# Mutating a nanobody against a Ras-GEF domain-containing protein

The target is an N-terminal Ras-GEF domain-containing protein from Percomorphaceae.

Target sequence: TMGSSTLGKAASLDALLVECIHAFDDNGDLHANLLPRTLLLMHRWYVTSTELAGKLLMIYPIWQNKNSCRMTRFWIVTFPAEFNLDLGLIQITEEFREVAAQLGCEEHFKLIDISAM

Starting nanobody, numbered sequentially along the chain: EVQLVESGGGLVQPGGSLRLSCAASGRTSGILTEAWFRQAPGQEREFVAGIYLKGGITLYADSVRGRFTNSRDNSKNTLYLQMNSLRAEDTAVYYCAAIVGLPGSSRYPDYLKFYWGQGTLVTVSS

The predicted pose of the binder on its target:
Amino acid sequence: TMGSSTLGKAASLDALLVECIHAFDDNGDLHANLLPRTLLLMHRWYVTSTELAGKLLMIYPIWQNKNSCRMTRFWIVTFPAEFNLDLGLIQITEEFREVAAQLGCEEHFKLIDISAM
Amino acid sequence: EVQLVESGGGLVQPGGSLRLSCAASGRTSGILTEAWFRQAPGQEREFVAGIYLKGGITLYADSVRGRFTNSRDNSKNTLYLQMNSLRAEDTAVYYCAAIVGLPGSSRYPDYLKFYWGQGTLVTVSS
Repeated sequence: TMGSSTLGKAASLDALLVECIHAFDDNGDLHANLLPRTLLLMHRWYVTSTELAGKLLMIYPIWQNKNSCRMTRFWIVTFPAEFNLDLGLIQITEEFREVAAQLGCEEHFKLIDISAM
Repeated sequence: EVQLVESGGGLVQPGGSLRLSCAASGRTSGILTEAWFRQAPGQEREFVAGIYLKGGITLYADSVRGRFTNSRDNSKNTLYLQMNSLRAEDTAVYYCAAIVGLPGSSRYPDYLKFYWGQGTLVTVSS
């Protein structure tokens, strides 16, 4: 698959999102993997920011995957303007924090904090 | 309590289509997410498709993307899975699941609970 097609042309958004979530190692380090930043730069060609955040929120309780929170934190830190301007994104991000709080995962709750922005 | 009842399974030829339904009843106002899972003989149960009810935001397993569509009729509290271009590897028992946010008490925080249906069999065979 590596040399036969362009990745962005053949891959689904959902598949790329899962790859982004798996790009974070156990310590939350990306090790120069550019896929998460690239997806966040390009996602509006495919889905709204609210929709992307909803997919991340949905992944979290289904698999209790900490990297869904890490991807969200990376988004908040790297592209903060959206989290001040997009009401739908703000609302669903707060809902994500509430889900993390309900699961009792304080570390995950802290990752999805937009109040300092 | 939330009760989930799946229907619509059956025998279909490769390339065919089926529509599964999952009717939710009981205390449905707290449902956050509904999803379809499937389990083939000898395999672990695997995620197929999910929907976050607020806004209808969907997520699909890569193996079914483009072929299956997850949707919801909110007036009937019914989740649907439209399955097109079915393949032999889609043969499985399909389960509906709901993730419900439940209120705690003055002593306990709110919490999440998973509810499952009993499943509906889909067989794709010539």

All structures and outcomes here are computed predictions, and none has been measured experimentally.

## I99->V and D110->A

The predicted outcome of I99->V with D110->A is a loss of binding relative to the starting design, our first baseline. The pair trims a hydrophobic side chain and removes a negative charge in the binder's CDR3 loop. Neither design can be placed reliably on the target, so contacts cannot explain the loss.

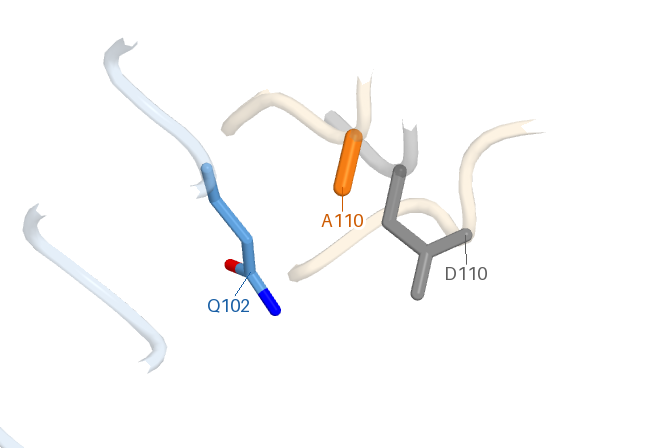
D110->A near target Q102, with the old side chain in gray, the new one in orange and the target in blue. Throughout, dashed lines are the polar contacts of just the one model drawn; a bond that most other predictions lack is treated as absent in the text.

## Y52->F

Next is Y52->F, and predicted affinity worsens. This CDR2 mutation keeps the aromatic ring but removes its hydroxyl. That group may be useful for hydrogen bonding, though neither structure is certain enough to identify a partner. Y52 stays.

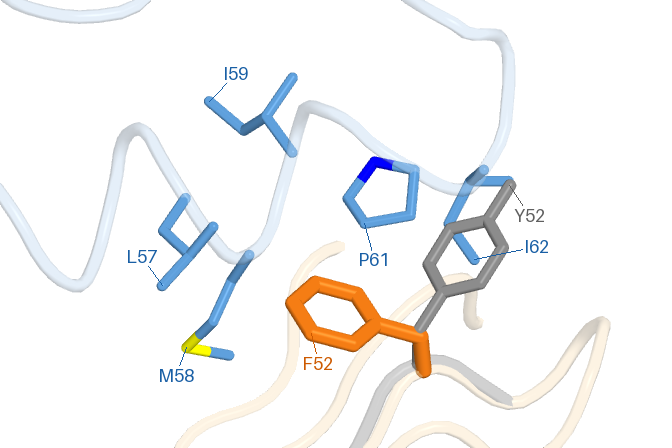
Y52->F beside target L57, M58, P61 and I62, with the old binder overlaid on the new pose.

## Y52->S and F114->D

If the binder is given Y52->S and F114->D, it is expected to bind the target worse. CDR2 and CDR3 each trade an aromatic ring for a small polar or charged group. That could cost packing surface, but the binding mode remains unresolved. Neither mutation is kept.

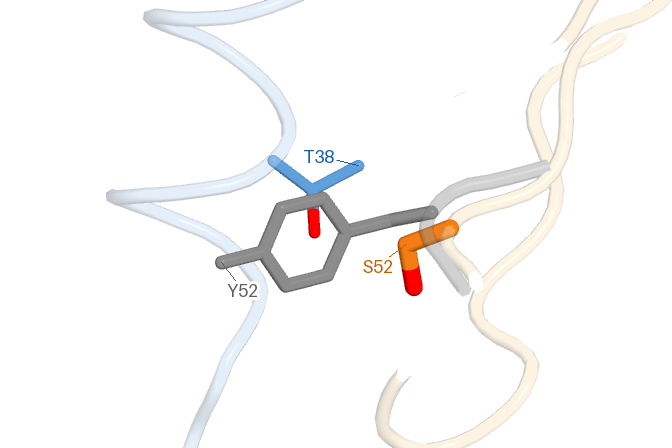
Y52->S near target T38, with the old binder overlaid on the new pose.

## T33->S and Y111->R

With T33->S and Y111->R, the mutant likely ranks below the baseline as a binder. CDR1 loses a methyl group, while CDR3 exchanges a ring for a flexible, positively charged side chain. There are no dependable contacts to interpret, and the pair is dropped.

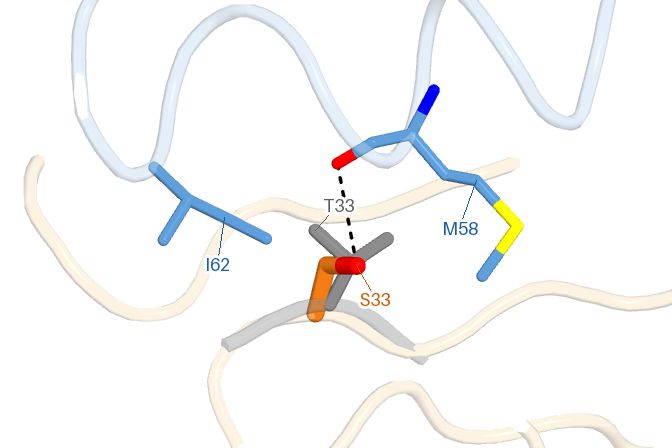
T33->S near target M58 and I62, with the old binder overlaid on the new pose.

## L59->N

The computed outcome of L59->N is weaker binding. Asparagine is close to leucine in size but polar, so this CDR2 position may prefer a hydrophobic side chain. With the docking still uncertain, that is only an inference. L59 stays.

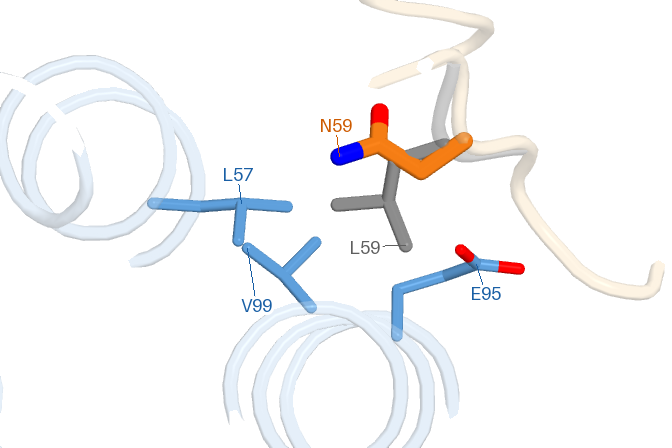
L59->N with target L57, E95 and V99, the old binder superimposed on the new pose.

## Y52->Q and I57->Y

For Y52->Q with I57->Y, modelled affinity falls. CDR2 loses a ring at one position and gains one at another, without settling into a trustworthy placement. Either mutation could be responsible, and both are discarded.

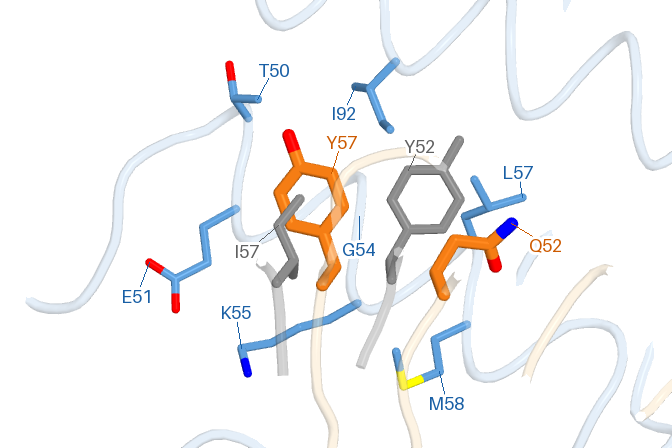
I57->Y and Y52->Q among target T50, E51, G54, K55, L57, M58 and I92.

## Y52->S and I99->G

Given Y52->S and I99->G, the nanobody is predicted to bind less well. Both mutations remove bulk, and glycine may also loosen CDR3. The structures are too uncertain to confirm either explanation, and the baseline stands.

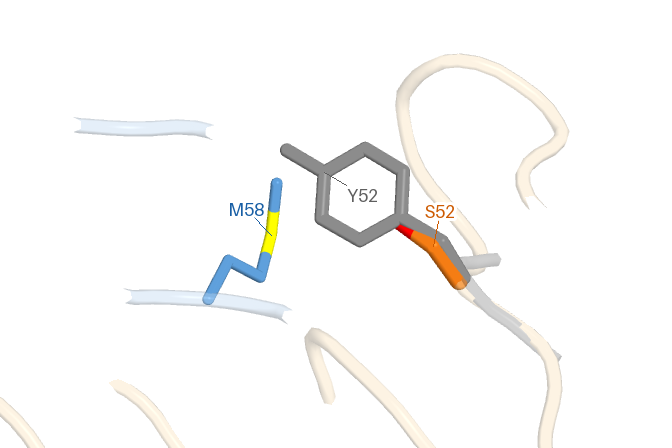
Y52->S near target M58, with the old binder overlaid on the new pose.

## I51->P

With I51->P, the binder likely ranks below the baseline. Proline removes a backbone hydrogen-bond donor and could distort the strand leading into the CDR2 loop, although no reliable interface is available to show the consequences. I51 stays.

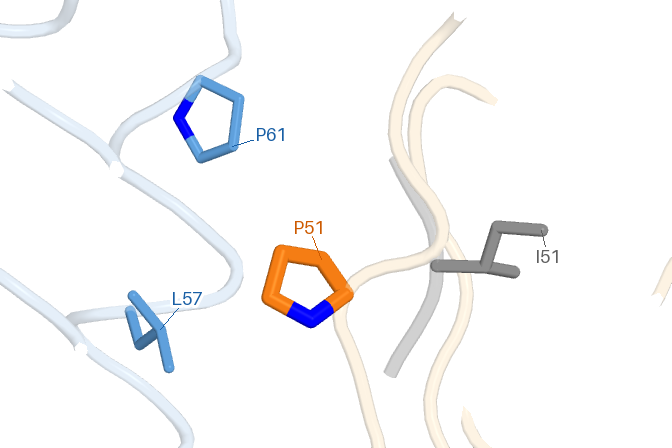
I51->P near target L57 and P61, with the old binder overlaid on the new pose.

## T33->P and Y108->F

The predicted outcome of T33->P with Y108->F is a large gain in binding, and this mutant becomes the baseline. Where the starting design has no clear placement, this one docks in a defined way. P33 in CDR1 rests against target M58 and P61, while F108 in CDR3 nestles among target Y60, Q64, G104 and H108.

Proline offers a compact nonpolar ring to a nonpolar patch and may stiffen its loop. Phenylalanine keeps tyrosine's flat face without a hydroxyl that would need a partner if buried. Both are plausible contributions, but this mutant alone cannot separate them.

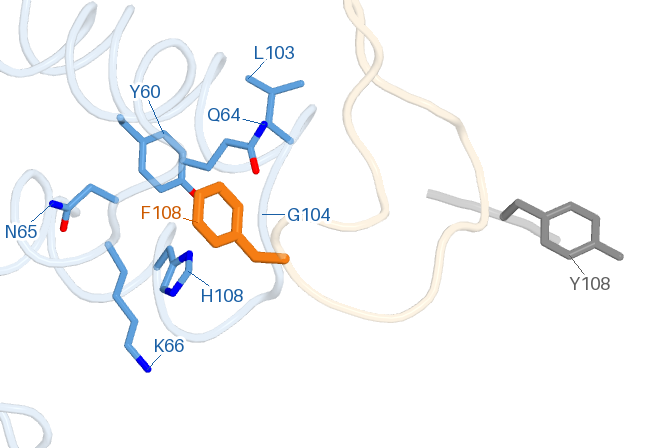
Y108->F among target Y60, Q64, G104 and H108, with the old binder overlaid on the new pose.

## G101->E and L112->I

Next come G101->E and L112->I, and predicted affinity drops sharply. In the baseline's CDR3, G101 just grazes target Q102 and L103, and L112 leans on target Q64. The mutant no longer docks convincingly.

Glutamate adds bulk and charge where there may be little room, and isoleucine moves a branch closer to the backbone. Either could disturb the loop, so neither is kept.

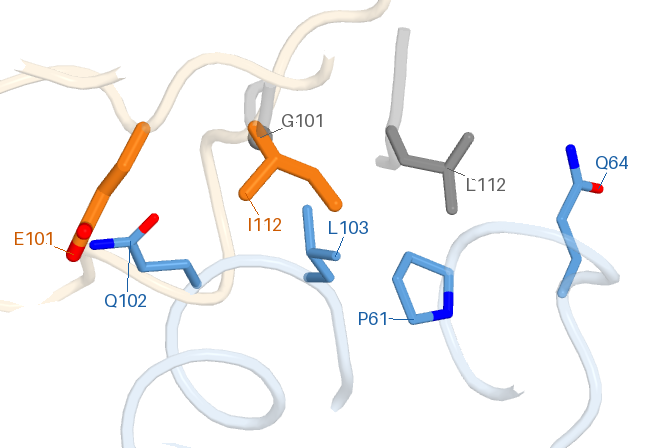
L112->I and G101->E laid onto the baseline pose, near target P61, Q64, Q102 and L103.

## I31->D and Y111->F

If the binder is given I31->D and Y111->F, it is expected to bind far worse. Beforehand, I31 in CDR1 lies against target E98. Y111 in CDR3 contacts target L103 and G104 and hydrogen-bonds to the backbone of target C105. Afterward, no reliable binding mode remains.

Aspartate would put a negative charge beside a glutamate, and phenylalanine lacks tyrosine's hydrogen-bonding hydroxyl. Repulsion, a lost bond or both could explain the result. The baseline is unchanged.

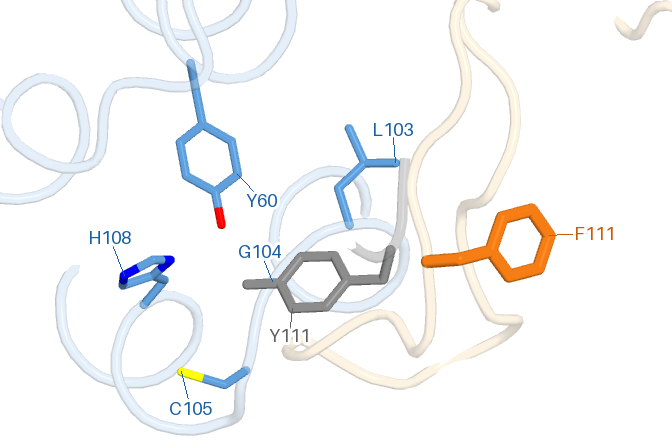
Y111->F laid onto the baseline pose, near target Y60, L103, G104, C105 and H108.

## T58->V and P109->V

With T58->V and P109->V, the mutant likely ranks far below the baseline. T58 in CDR2 makes a backbone hydrogen bond to target K55, and P109 in CDR3 sits against target Q64. With the two valines, the placement becomes uncertain.

Valine could still form a backbone bond, so that contact does not directly explain the loss. Threonine's hydroxyl or proline's rigidity may instead help shape the loops. Both original residues stay.

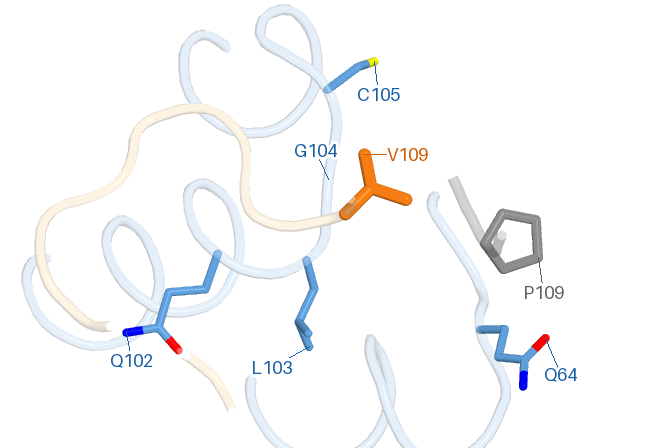
P109->V laid onto the baseline pose, near target Q64, Q102, L103, G104 and C105.

## F108->Y

The modelled outcome of F108->Y is a large loss of binding. Phenylalanine's contacts with target Y60, Q64, G104 and H108 disappear, and tyrosine finds no lasting replacement. The binder shifts, and its Y52 loses contact with target I92.

This reversion leaves P33 in place, so it isolates a single hydroxyl, which presumably crowds the site or is costly to bury. It shows that the earlier predicted gain depends on F108, while leaving open how much P33 adds. F108 stays.

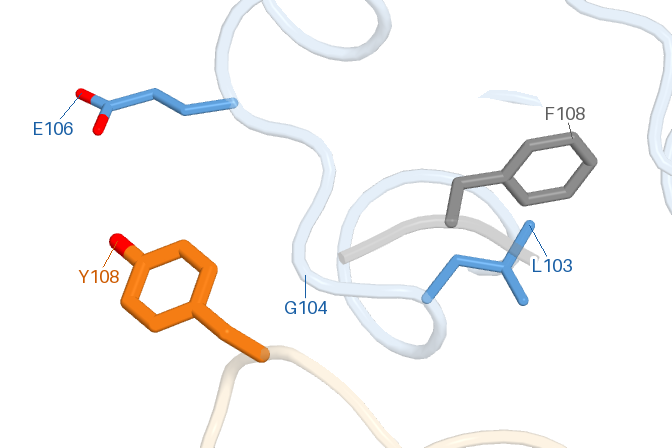
F108->Y near target L103, G104 and E106, with the old binder overlaid on the new pose.

## G55->R

For G55->R, predicted affinity improves, making this the new baseline. Glycine at this CDR2 position has no persistent contact with the target. Arginine reaches target I92 and forms a salt bridge with target E95.

Its chemistry seems well matched to this helix, offering a hydrocarbon stem for the isoleucine and a positive tip for the glutamate. CDR3 also gains contacts, with binder F108 meeting target C105 and binder L112 meeting target L103.

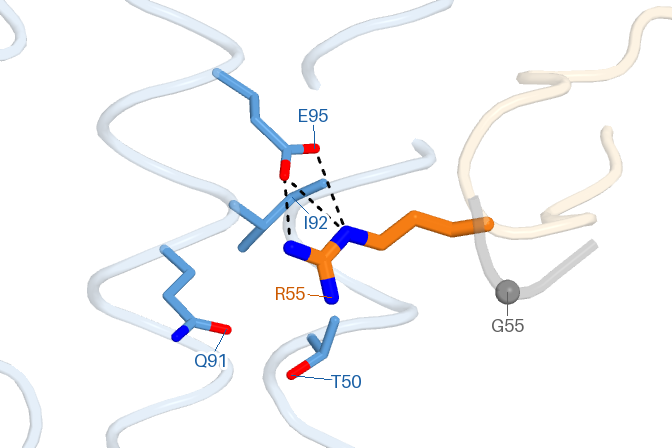
G55->R beside target T50, Q91, I92 and E95.

## L32->Q and I51->T

Given L32->Q and I51->T, the nanobody is predicted to bind the target worse. L32 in CDR1 makes a hydrophobic contact with target V99, which glutamine does not maintain. Binder position 51 only brushes target M58, whether as isoleucine or threonine.

The pose moves, bringing binder L59, L102 and P103 against target I59, V99 and E95, respectively. Meanwhile, binder P33 loses its hold on target M58, P61 and I62. The new contacts apparently fail to compensate for the lost CDR1 packing, though I51->T could also contribute by altering the loop's support. Both mutations are dropped.

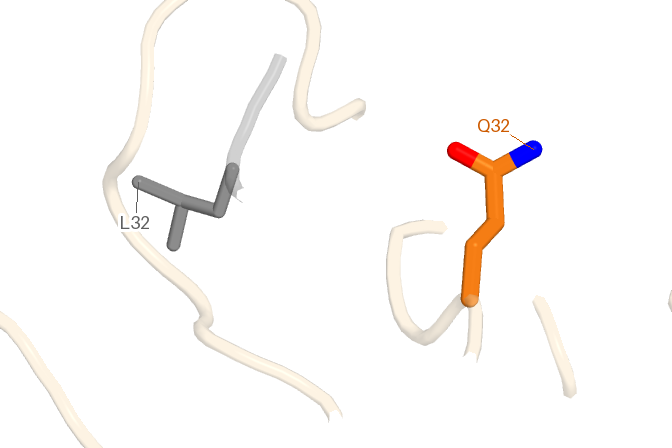
L32->Q with the old binder overlaid on the new pose and no target residue close enough to draw.

## V100->L and L112->F

With V100->L and L112->F, the binder likely ranks above the baseline, and both CDR3 mutations carry forward. Position 100 makes no consistent target contact before or after. F112 keeps leucine's contacts with target Q64 and L103 and adds target Y60 and P61. Nearby, binder F108 trades target C105 for N65.

The broader ring plausibly covers this largely hydrophobic patch more fully. However, the mutations are not tested separately, and L100 might help by shaping the loop.

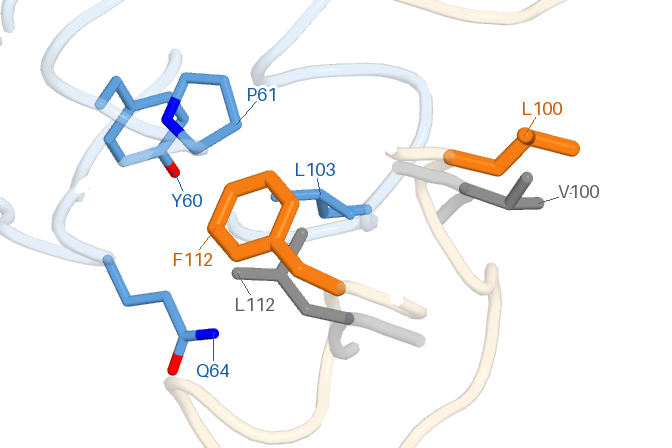
L112->F and V100->L with target Y60, P61, Q64 and L103.

## G50->P

The expected outcome of G50->P is a large loss of binding. At the base of CDR2, glycine lightly touches target M58 and I62. Proline holds no stable contact, and the binder adopts a different pose.

Such faint contacts seem unlikely to account for the whole loss. More probably, proline's ring and restricted backbone do not fit where glycine does. G50 stays.

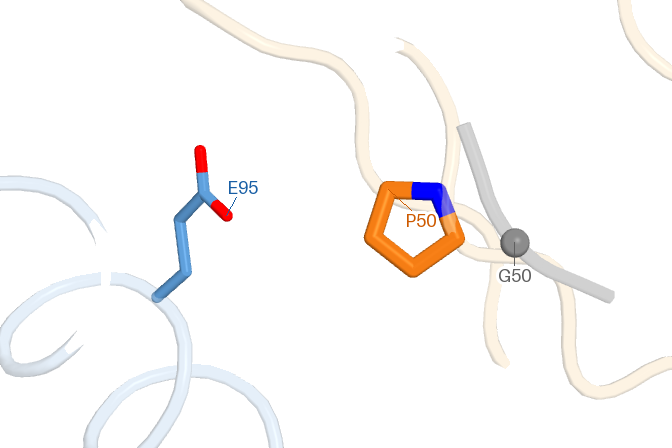
G50->P near target E95, with the old binder overlaid on the new pose.

## The final design

The best design overall carries T33->P, G55->R, V100->L, Y108->F and L112->F. It is predicted to bind far better than the start, and its interface is modelled with confidence.

Final sequence: EVQLVESGGGLVQPGGSLRLSCAASGRTSGILPEAWFRQAPGQEREFVAGIYLKRGITLYADSVRGRFTNSRDNSKNTLYLQMNSLRAEDTAVYYCAAILGLPGSSRFPDYFKFYWGQGTLVTVSS

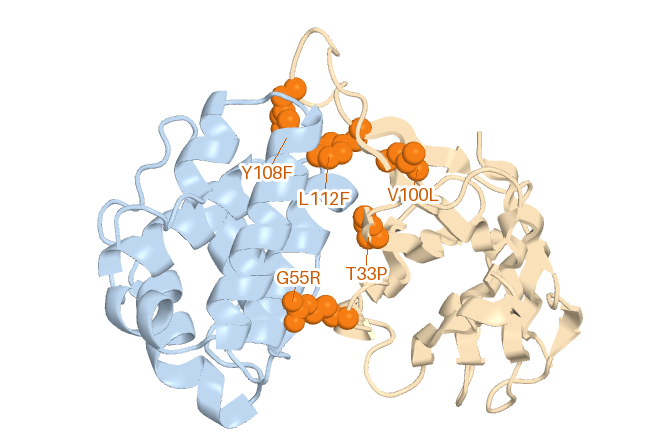
The final complex, with the target in pale blue, the binder in pale orange and side chains that differ from the start as orange spheres.

## What this target wants from a binder

The predictions favor nonpolar aromatic rings around target Y60 and Q64. Binder F108 has the clearest support, since tyrosine there fares much worse. F112 extends that surface toward target P61 and L103, though its evidence is shared with L100. Binder P109, Y111 and F114 add packing nearby.

They also favor hydrophobic cover for target M58, P61, I62 and W63, supplied by binder P33, I57, L59, I99 and framework F47. Binder L32 covers target V99.

Around target I92 and E95, the preference is for side chains that combine packing with a polar or positive tip. Binder Y52 hydrogen-bonds to E95, while binder K54 and R55 form salt bridges with it. Elsewhere, backbone hydrogen bonds link binder T58 to target K55 and binder Y60 to target D14.

The predictions argue against tyrosine at binder position 108, proline at 50 or 51, asparagine at 59 and phenylalanine at 52. Every other replacement of Y52 also fares worse, though always with a second mutation. Paired mutations likewise suggest caution about acidic residues at 31 or 101, a polar residue at 32, and replacing P109 or Y111.